# Mutating a minibinder against the hydrogenase maturation factor HypA

The starting design is a 75-residue minibinder that lies along an exposed strand of the hydrogenase maturation factor HypA and covers the helix beside it. Every structure here is computed, and statements about binding describe the quality of a predicted interface, with no experiment behind them.

Target sequence: MHEVSIMESTMNIISEKARENDLKVISKITIKIGELSGVMPDALTFAFNSLSRGTIAEGAEFLIERVDATAMCDECGIIFEIDHFNKLCPKCNKFSANILSGYELYVNTIEGE

Starting binder sequence: RRRRLRERVRLTPDGIYVETDDPERARRAARRLRPLLPRRVSIVRRDGEPFLFIPKGTSRATIRRAKALYREAVQ

Modelled complex:
């Protein structure tokens, strides 16, 4: 669902990037996915394998780089790892809403020739 | 020759947001660009920064034209 729609748009934009730079083949695509994005890496990879068939990206290495979810404590300013369920500062034990990373979802790099 | 290209695109289920190298120039260009952009492609603000939004289902030809207009306007 989300992952297929995301990959459809991704295939269009990476294909245009490749064309703009005279690439004949895409050999590697790197995507950054934050822990809080809600995107399932396996589902996205499956969508890539399906949608890349017959394109210049067929057979490309599809690399997902995870981005840890982090927050900054409003009280003491430390930066700490969080997840969907635990956003308490380990020093102050208070809830933090100041999320610094974890919602990422973007194409990082494309490699080809 | 092998090449590594950086792509400045945020992904969502509803489409993609193309980032700009120079937010100030993008902001100035946005007024000029809006009437020229292909249908449903728009300039939007997120966190105070301008982005080129390209909805899902937009053809490759339309994406190409929108990106070209955006790049020209921000120069």
């Amino acid at each position: 669902m989300h992952e297929v729609s995301i990959m459809e748009s991704t295939m269009n934009i990476i294909s245009e990037k490749a064309r703009e730079n005279d690439l004949k083949v895409i050999s590697k695509i790197t995507i950054k996915i934050g822990e809080l994005s809600g995107v399932m890496p396996d589902a996205l990879t499956f969508a890539f394998n399906s949608l890349s068939r017959g394109t210049i990206a067929e057979g490309a290495e599809f690399l997902i780089e995870r981005v840890d979810a982090t927050a900054m404590c409003d009280e003491c300013g430390i930066i700490f790892e969080i997840d969907h369920f635990n956003k308490l500062c380990p020093k102050c034990n208070k809830f933090s809403a100041n999320i610094l990373s974890g919602y990422e979802l973007y194409v990082n790099t494309i490699e080809g020739e | 020759r092998r090449r590594r290209l950086r792509e400045r695109v945020r992904l969502t289920p509803d489409g993609i947001y193309v980032e700009t190298d120079d937010p100030e120039r993008a902001r100035r260009a946005a007024r000029r660009l809006r009437p020229l952009l292909p249908r449903r492609v728009s300039i939007v603000r997120r966190d105070g920064e301008p982005f080129l939004f390209i909805p899902k289902g937009t053809s490759r030809a339309t994406i190409r034209r929108a990106k070209a207009l955006y790049r020209e306007a921000v120069q």

The binder's N-terminal stretch pairs backbone to backbone with the target strand from L105 to G112. Along it, binder residues L5, E7, V9 and L11 reach toward the target's first helix, meeting N21, K17, I13 and I6 respectively, while binder P13 sits by target H2. The binder's second helix adds R60, R64, K67 and R71, which form salt bridges with target E16 or E20.

## Candidate 1: E7S/K67L

The pair E7S/K67L is predicted to improve binding. In the loop between the binder's first two strands, E7 forms a salt bridge with target K17. Serine gives that up but still touches target V107 and keeps the backbone hydrogen bond to N108. On the second helix, leucine trades the lysine's salt bridge with target E20 for packing against it, and stays on I13.

A nonpolar side chain may suit I13 better, but the two mutations cannot be credited separately. This becomes the working design.

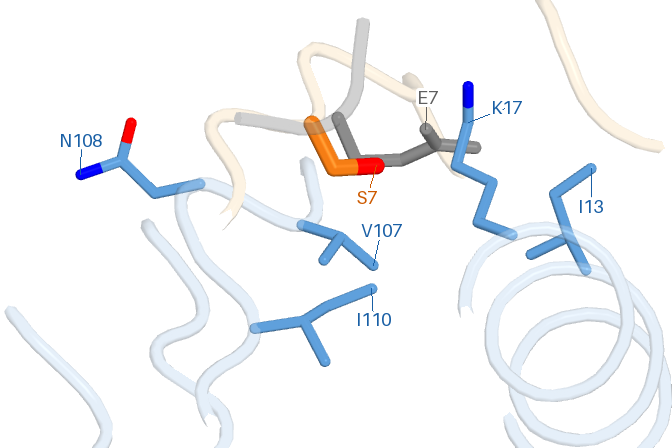
E7S, with the old side chain gray, the new one orange, and target I13, K17, V107, N108 and I110 blue. Here and below, any dashes link polar atoms that lie close in one sampled model; the description keeps to bonds found in a majority of the models.

## Candidate 2: L11V/R60N

L11V/R60N is far inferior by the score, and no reliable pose emerges. In the working design, L11 on the second strand nestles among target I6, T10 and L105 to V107, while R60 on the second helix pairs with target E16. Valine has less reach and asparagine has no charge, so either could be responsible. Both are dropped.

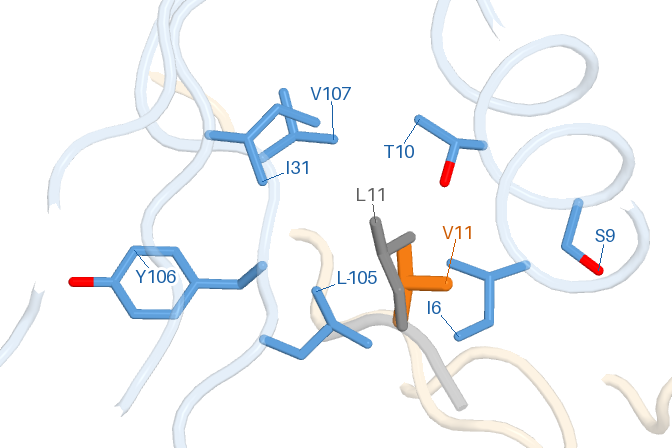
L11V among target I6, T10, L105, Y106 and V107.

## Candidate 3: R10K/R64I

Together, R10K and R64I are predicted to be very damaging, and the binder cannot be placed with confidence. Binder R10, on the second strand, only grazes target L105 and Y106. R64, on the second helix, forms a salt bridge with target E16, though it lies near the like charge of R19. Losing that bridge is a plausible cause, but it is not tested alone. Both arginines stay.

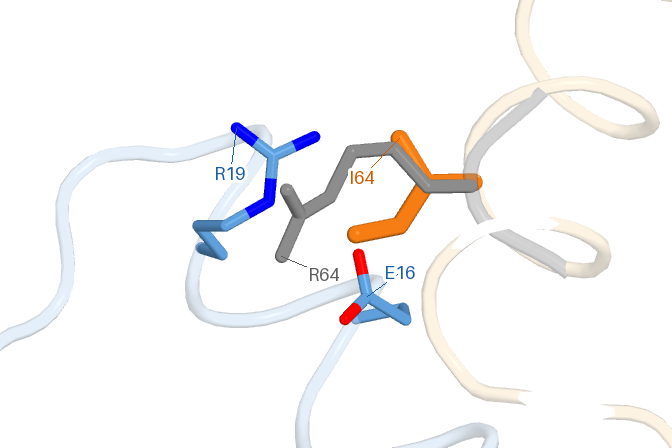
R64I laid onto the earlier pose, beside target E16 and R19.

## Candidate 4: R3A/L67R

The combination R3A/L67R is predicted to be tolerated, without benefit. On the first strand, R3 touches target L23 and hydrogen-bonds to the backbones of N21 and G112, whereas alanine makes no lasting contact. The new R67 leaves target I13 and E20 and bonds to the N21 backbone instead. One arginine may be standing in for the other. Neither mutation is carried forward.

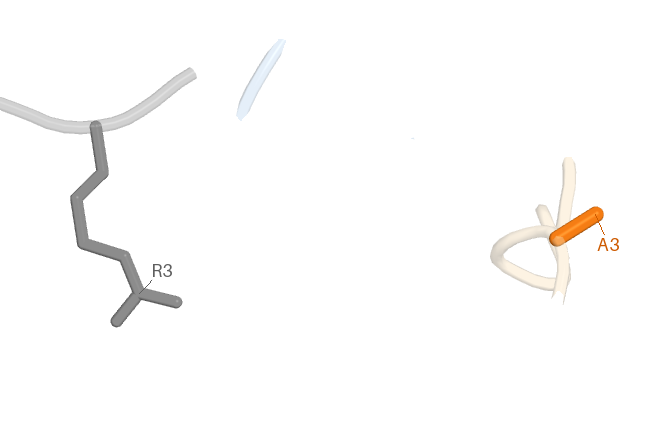
R3A, with the old binder laid onto the new pose and no target residue near enough to draw.

## Candidate 5: I63V

I63V is predicted to diminish binding. The isoleucine, on the second helix, rests against target E16, while valine, one carbon smaller, hardly reaches E16 or N12. Nearby, binder R60 loses its packing with target N12, and binder L67 moves from E20 to E16. The extra bulk probably helps seat this helix, and I63 is retained.

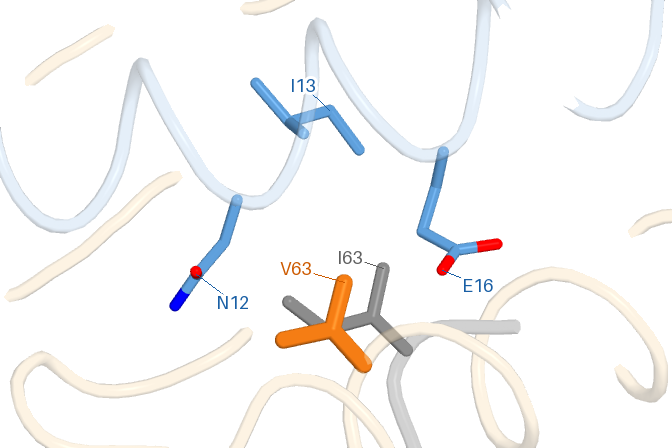
I63V facing target N12, I13 and E16.

## Candidate 6: S7M

S7M is predicted to boost binding greatly. Where serine packs only against target V107, methionine also reaches I14 and K17 on the helix and N108, T109 and I110 on the strand. The backbone bond to N108 survives, and binder L5 gains packing with target I110.

A long, flexible, nonpolar side chain seems well suited to filling the greasy seam between the target's helix and strand. M7 joins the working design.

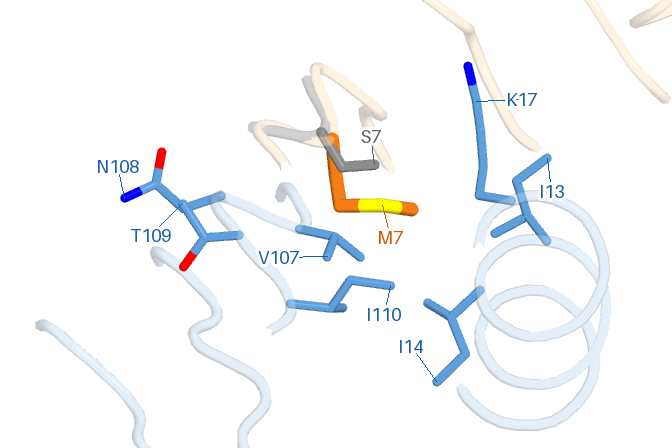
S7M between target I14 and K17 and the stretch from V107 to I110.

## Candidate 7: R45E

The charge reversal R45E is predicted to be harmless, with no real change. Neither side chain at this fourth-strand position holds a contact with the target, which probably explains the indifference. The working design keeps R45.

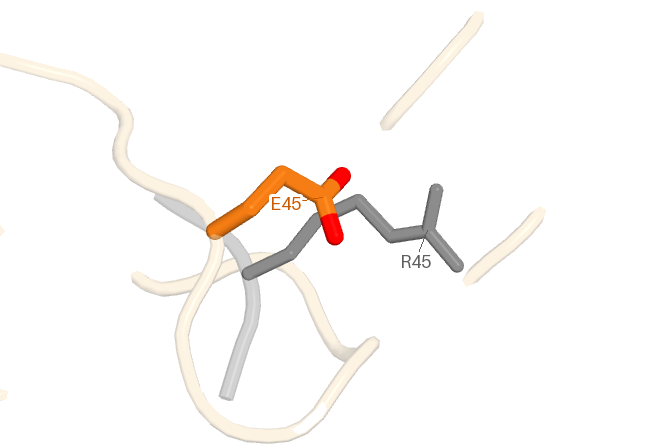
R45E, with no target residue close enough to show.

## Candidate 8: R60F

R60F is predicted to impair binding severely. The arginine lies against target N12 and E16 and forms a salt bridge with the latter. Phenylalanine still touches E16 but cannot complement its charge, and binder I63 loses its own contact with E16. This polar face of the target helix appears to prefer a positive partner to an aromatic ring, so R60 stays.

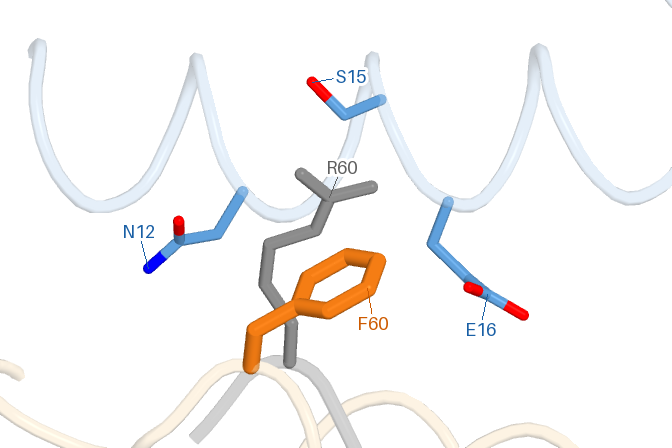
R60F beside target N12, S15 and E16.

## Candidate 9: K56L

With K56L, the design is neither superior nor inferior by the score. The lysine, in a loop before the second helix, skims target S5 and S9, whereas leucine packs against I6. Binder I54 and I63 gain target I13, and the binder's G57 backbone bonds to S9. However, binder L11 loses packing with target V107, and P13 comes off H2 and I6. Gains and losses seem to cancel, and the mutation is left behind.

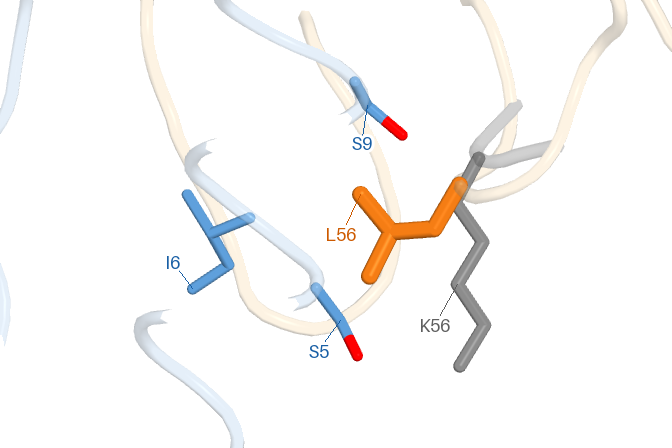
K56L near target S5, I6 and S9.

## Candidate 10: R2K/L11I

R2K/L11I is predicted to be very harmful, leaving no trustworthy pose to inspect. Binder R2, near the N-terminus, only brushes target S27 and E111 to E113, while L11 is closely packed between helix and strand. That makes position 11 the likelier cause, although this pair cannot establish it. Neither mutation is kept.

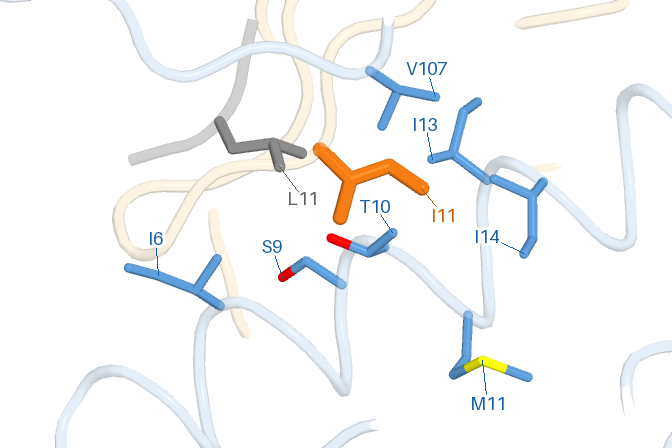
L11I laid onto the earlier pose, among target I6, T10, I13 and V107.

## Candidate 11: P13N

By the score, P13N is far inferior. Proline, in the loop after the second strand, sits against target H2 and I6. With asparagine the binder adopts a different pose, in which this residue lies loosely by target Y106 to N108. Proline's rigid, nonpolar ring may both shape the loop and anchor it at the start of the target helix. P13 remains.

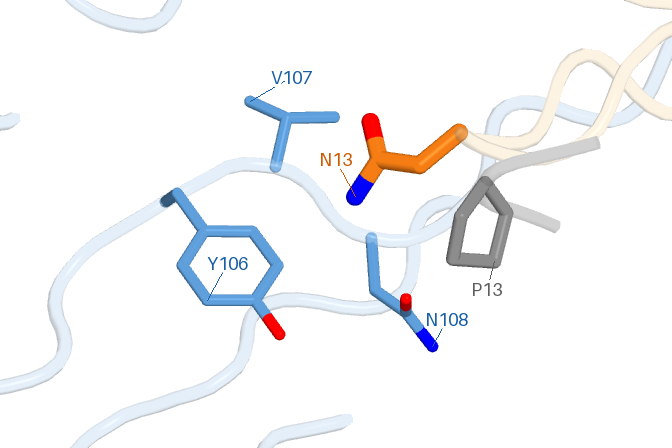
P13N near target Y106, V107 and N108, with the old binder laid onto the new pose.

## Candidate 12: E49F

E49F is predicted to be tolerated but brings no gain. On the fifth strand, neither glutamate nor phenylalanine engages the target steadily, so the added nonpolar surface presumably has nothing to bind. It is not adopted.

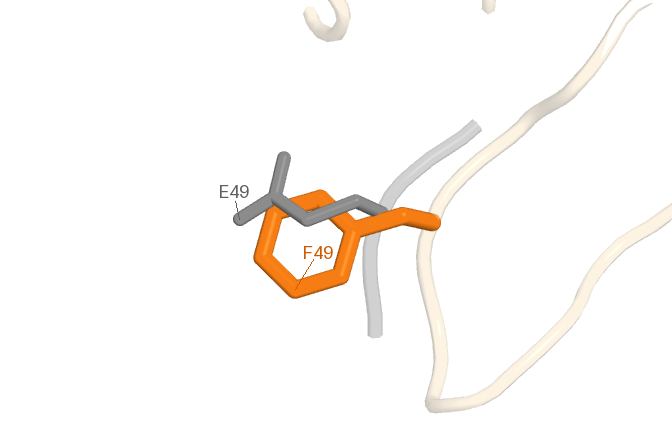
E49F, with no target residue within drawing distance.

## Candidate 13: M7D

M7D is predicted to diminish binding sharply. Aspartate forms a salt bridge with target K17, but gives up methionine's packing with I14 and V107 to I110, along with the backbone bond to N108. New contacts from binder R8 to target Y106 and binder V9 to K17 do not make up for it.

Taken with the earlier glutamate and serine, this suggests that filling the seam matters more than pairing with K17's charge. M7 stays.

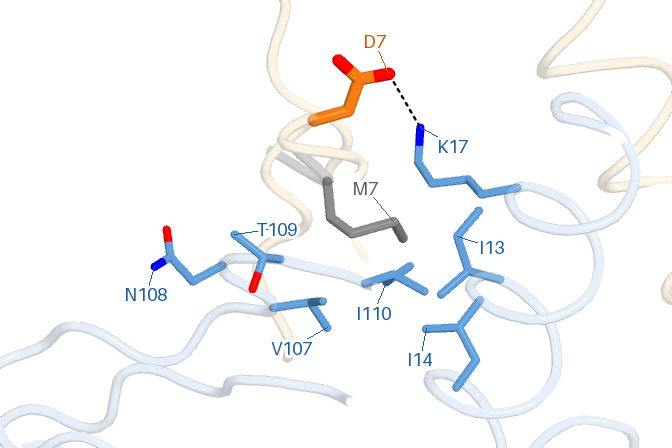
M7D beside target I14, K17, V107, N108 and I110.

## Candidate 14: L11I

On its own, L11I is predicted to be highly damaging. Leucine packs with target I6, T10 and L105 to V107 and bonds to the L105 backbone. Isoleucine turns up instead by target K17 and N21, bonded to the backbone of I110, which suggests that the strand pairing has slipped. Binder M7 and P13 lose some packing too.

Isoleucine and valine both branch next to the backbone and may fit this site poorly, which would account for all the position 11 variants. Leucine is retained.

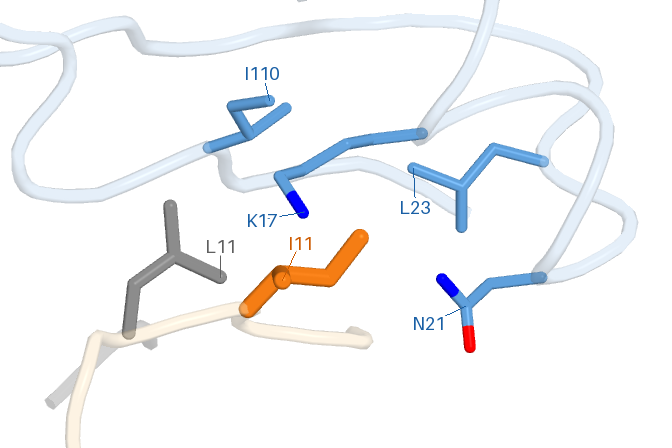
L11I by target K17, N21, L23 and I110, with the old binder laid onto the new pose.

## Candidate 15: V9L

V9L is predicted to be advantageous. On the second strand, valine packs only against target I13. Leucine adds K17 and V107 while preserving the backbone bond to V107, its extra length apparently spanning helix and strand. Around it, binder I54 and I63 close onto target I13, binder L67 shifts from I13 and E20 to K17, and M7 loses its packing with N108. L9 enters the working design.

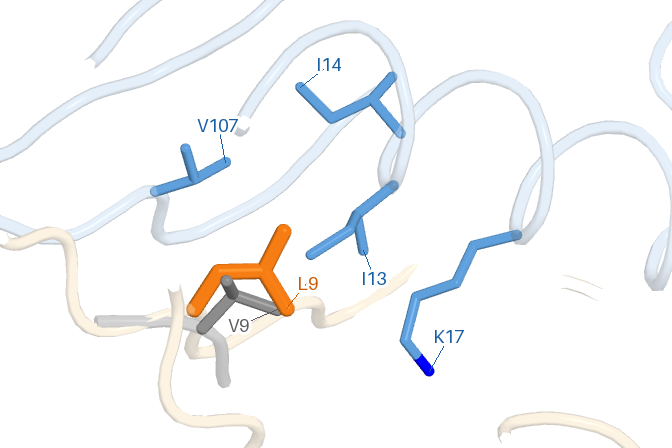
V9L among target I13, I14, K17 and V107.

## Candidate 16: R1S

R1S leaves predicted binding essentially unchanged. Either side chain at the binder's tip only skirts target G112 and E113, so its charge seems to count for little. The working design keeps R1.

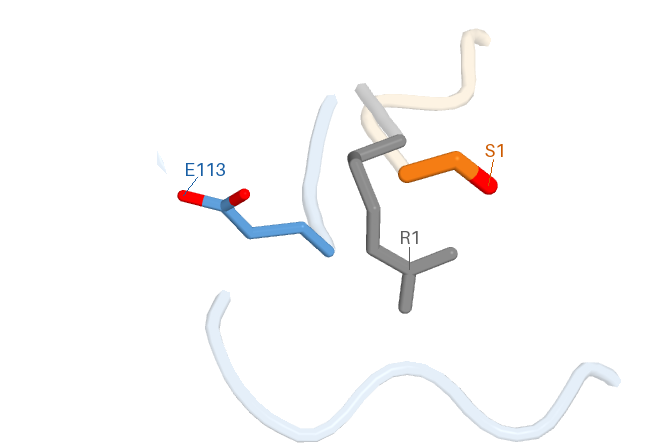
R1S next to target E113.

## Candidate 17: R1K/L5S

R1K/L5S is predicted to be harmful. Lysine at the tip is as loosely engaged as arginine. On the first strand, serine keeps the backbone bond to target I110 but loses leucine's packing with N21, L23 and I110, and binder M7 comes away from target V107 and T109. The contacts point to L5S, though it is not tried alone. Both are discarded.

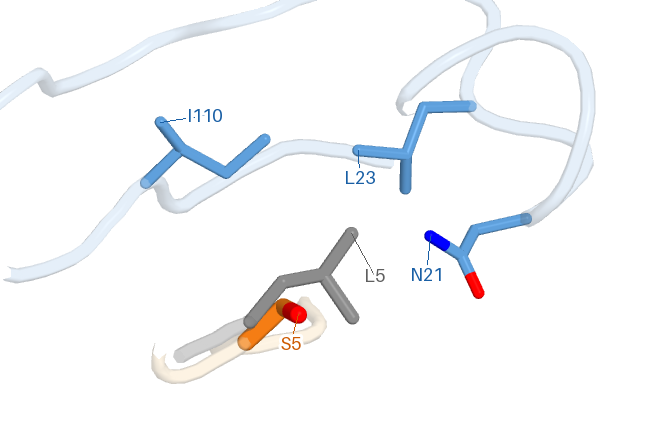
L5S facing target N21, L23 and I110.

## Candidate 18: I16Y

I16Y is predicted to impair binding greatly. Isoleucine, on the third strand, lies against target S9 and I13. Tyrosine keeps both, adds T10, and hydrogen-bonds to S9 and the backbone of I6, while binder I54 loses target I13. The contacts alone do not explain so large a drop, although the ring may crowd the interface. I16 stays.

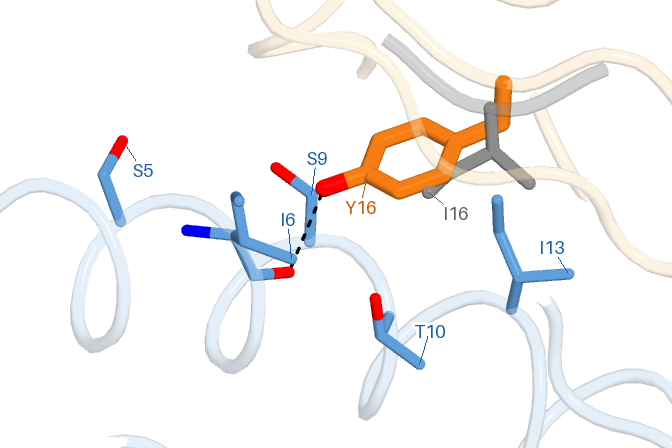
I16Y against target I6, S9, T10 and I13.

## Candidate 19: A68S

A68S is predicted to be harmless and no more than that. At this second-helix position both residues merely graze target E20, and the new hydroxyl gains no bond to the target. It is not taken up.

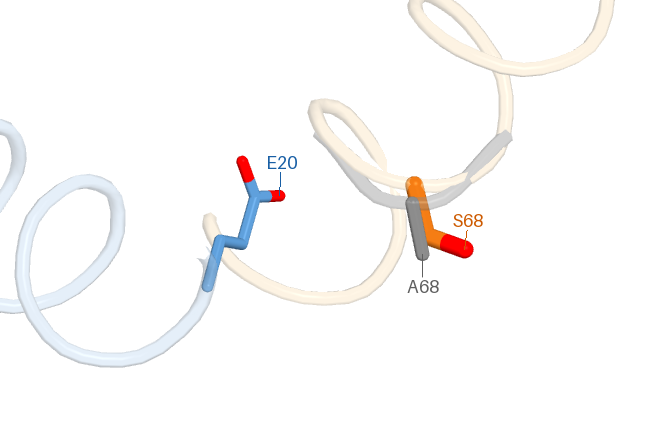
A68S near target E20.

## The final design and what HypA wants

The best design is candidate 15, which differs from the start by E7M/V9L/K67L. It is far superior to the start by the score, and its interface is predicted with confidence.

Final binder sequence: RRRRLRMRLRLTPDGIYVETDDPERARRAARRLRPLLPRRVSIVRRDGEPFLFIPKGTSRATIRRALALYREAVQ

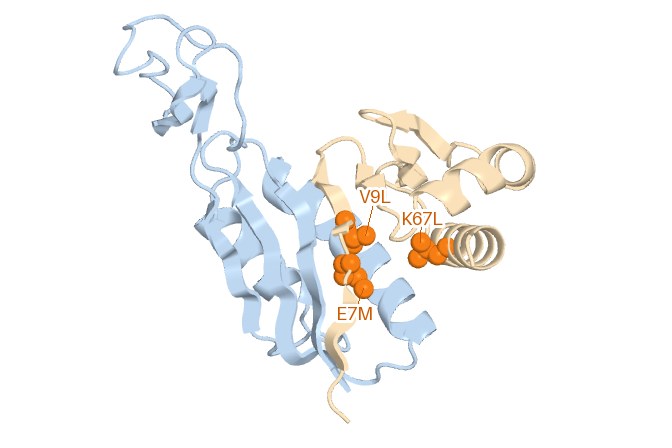
The final complex, with the target pale blue, the binder pale orange and the side chains that differ from the start as orange spheres.

The predictions favor a binder that pairs with the target strand from L105 to G112 and fills the seam beside it with nonpolar side chains: leucine at binder positions 5, 9 and 11, and methionine at 7. Shape matters as well, with proline preferred at 13 and isoleucine at 16 and 63. On the second helix, the favored design keeps R60 and R64 by target E16 and R71 by target E20, with leucine at 67.

The predictions argue against a short or acidic side chain at binder position 7, branching next to the backbone at 11, asparagine at 13, tyrosine at 16, phenylalanine at 60, and trimming 63 or, probably, 5. Mutations at the peripheral positions 1, 45, 49 and 68 make little difference to predicted binding.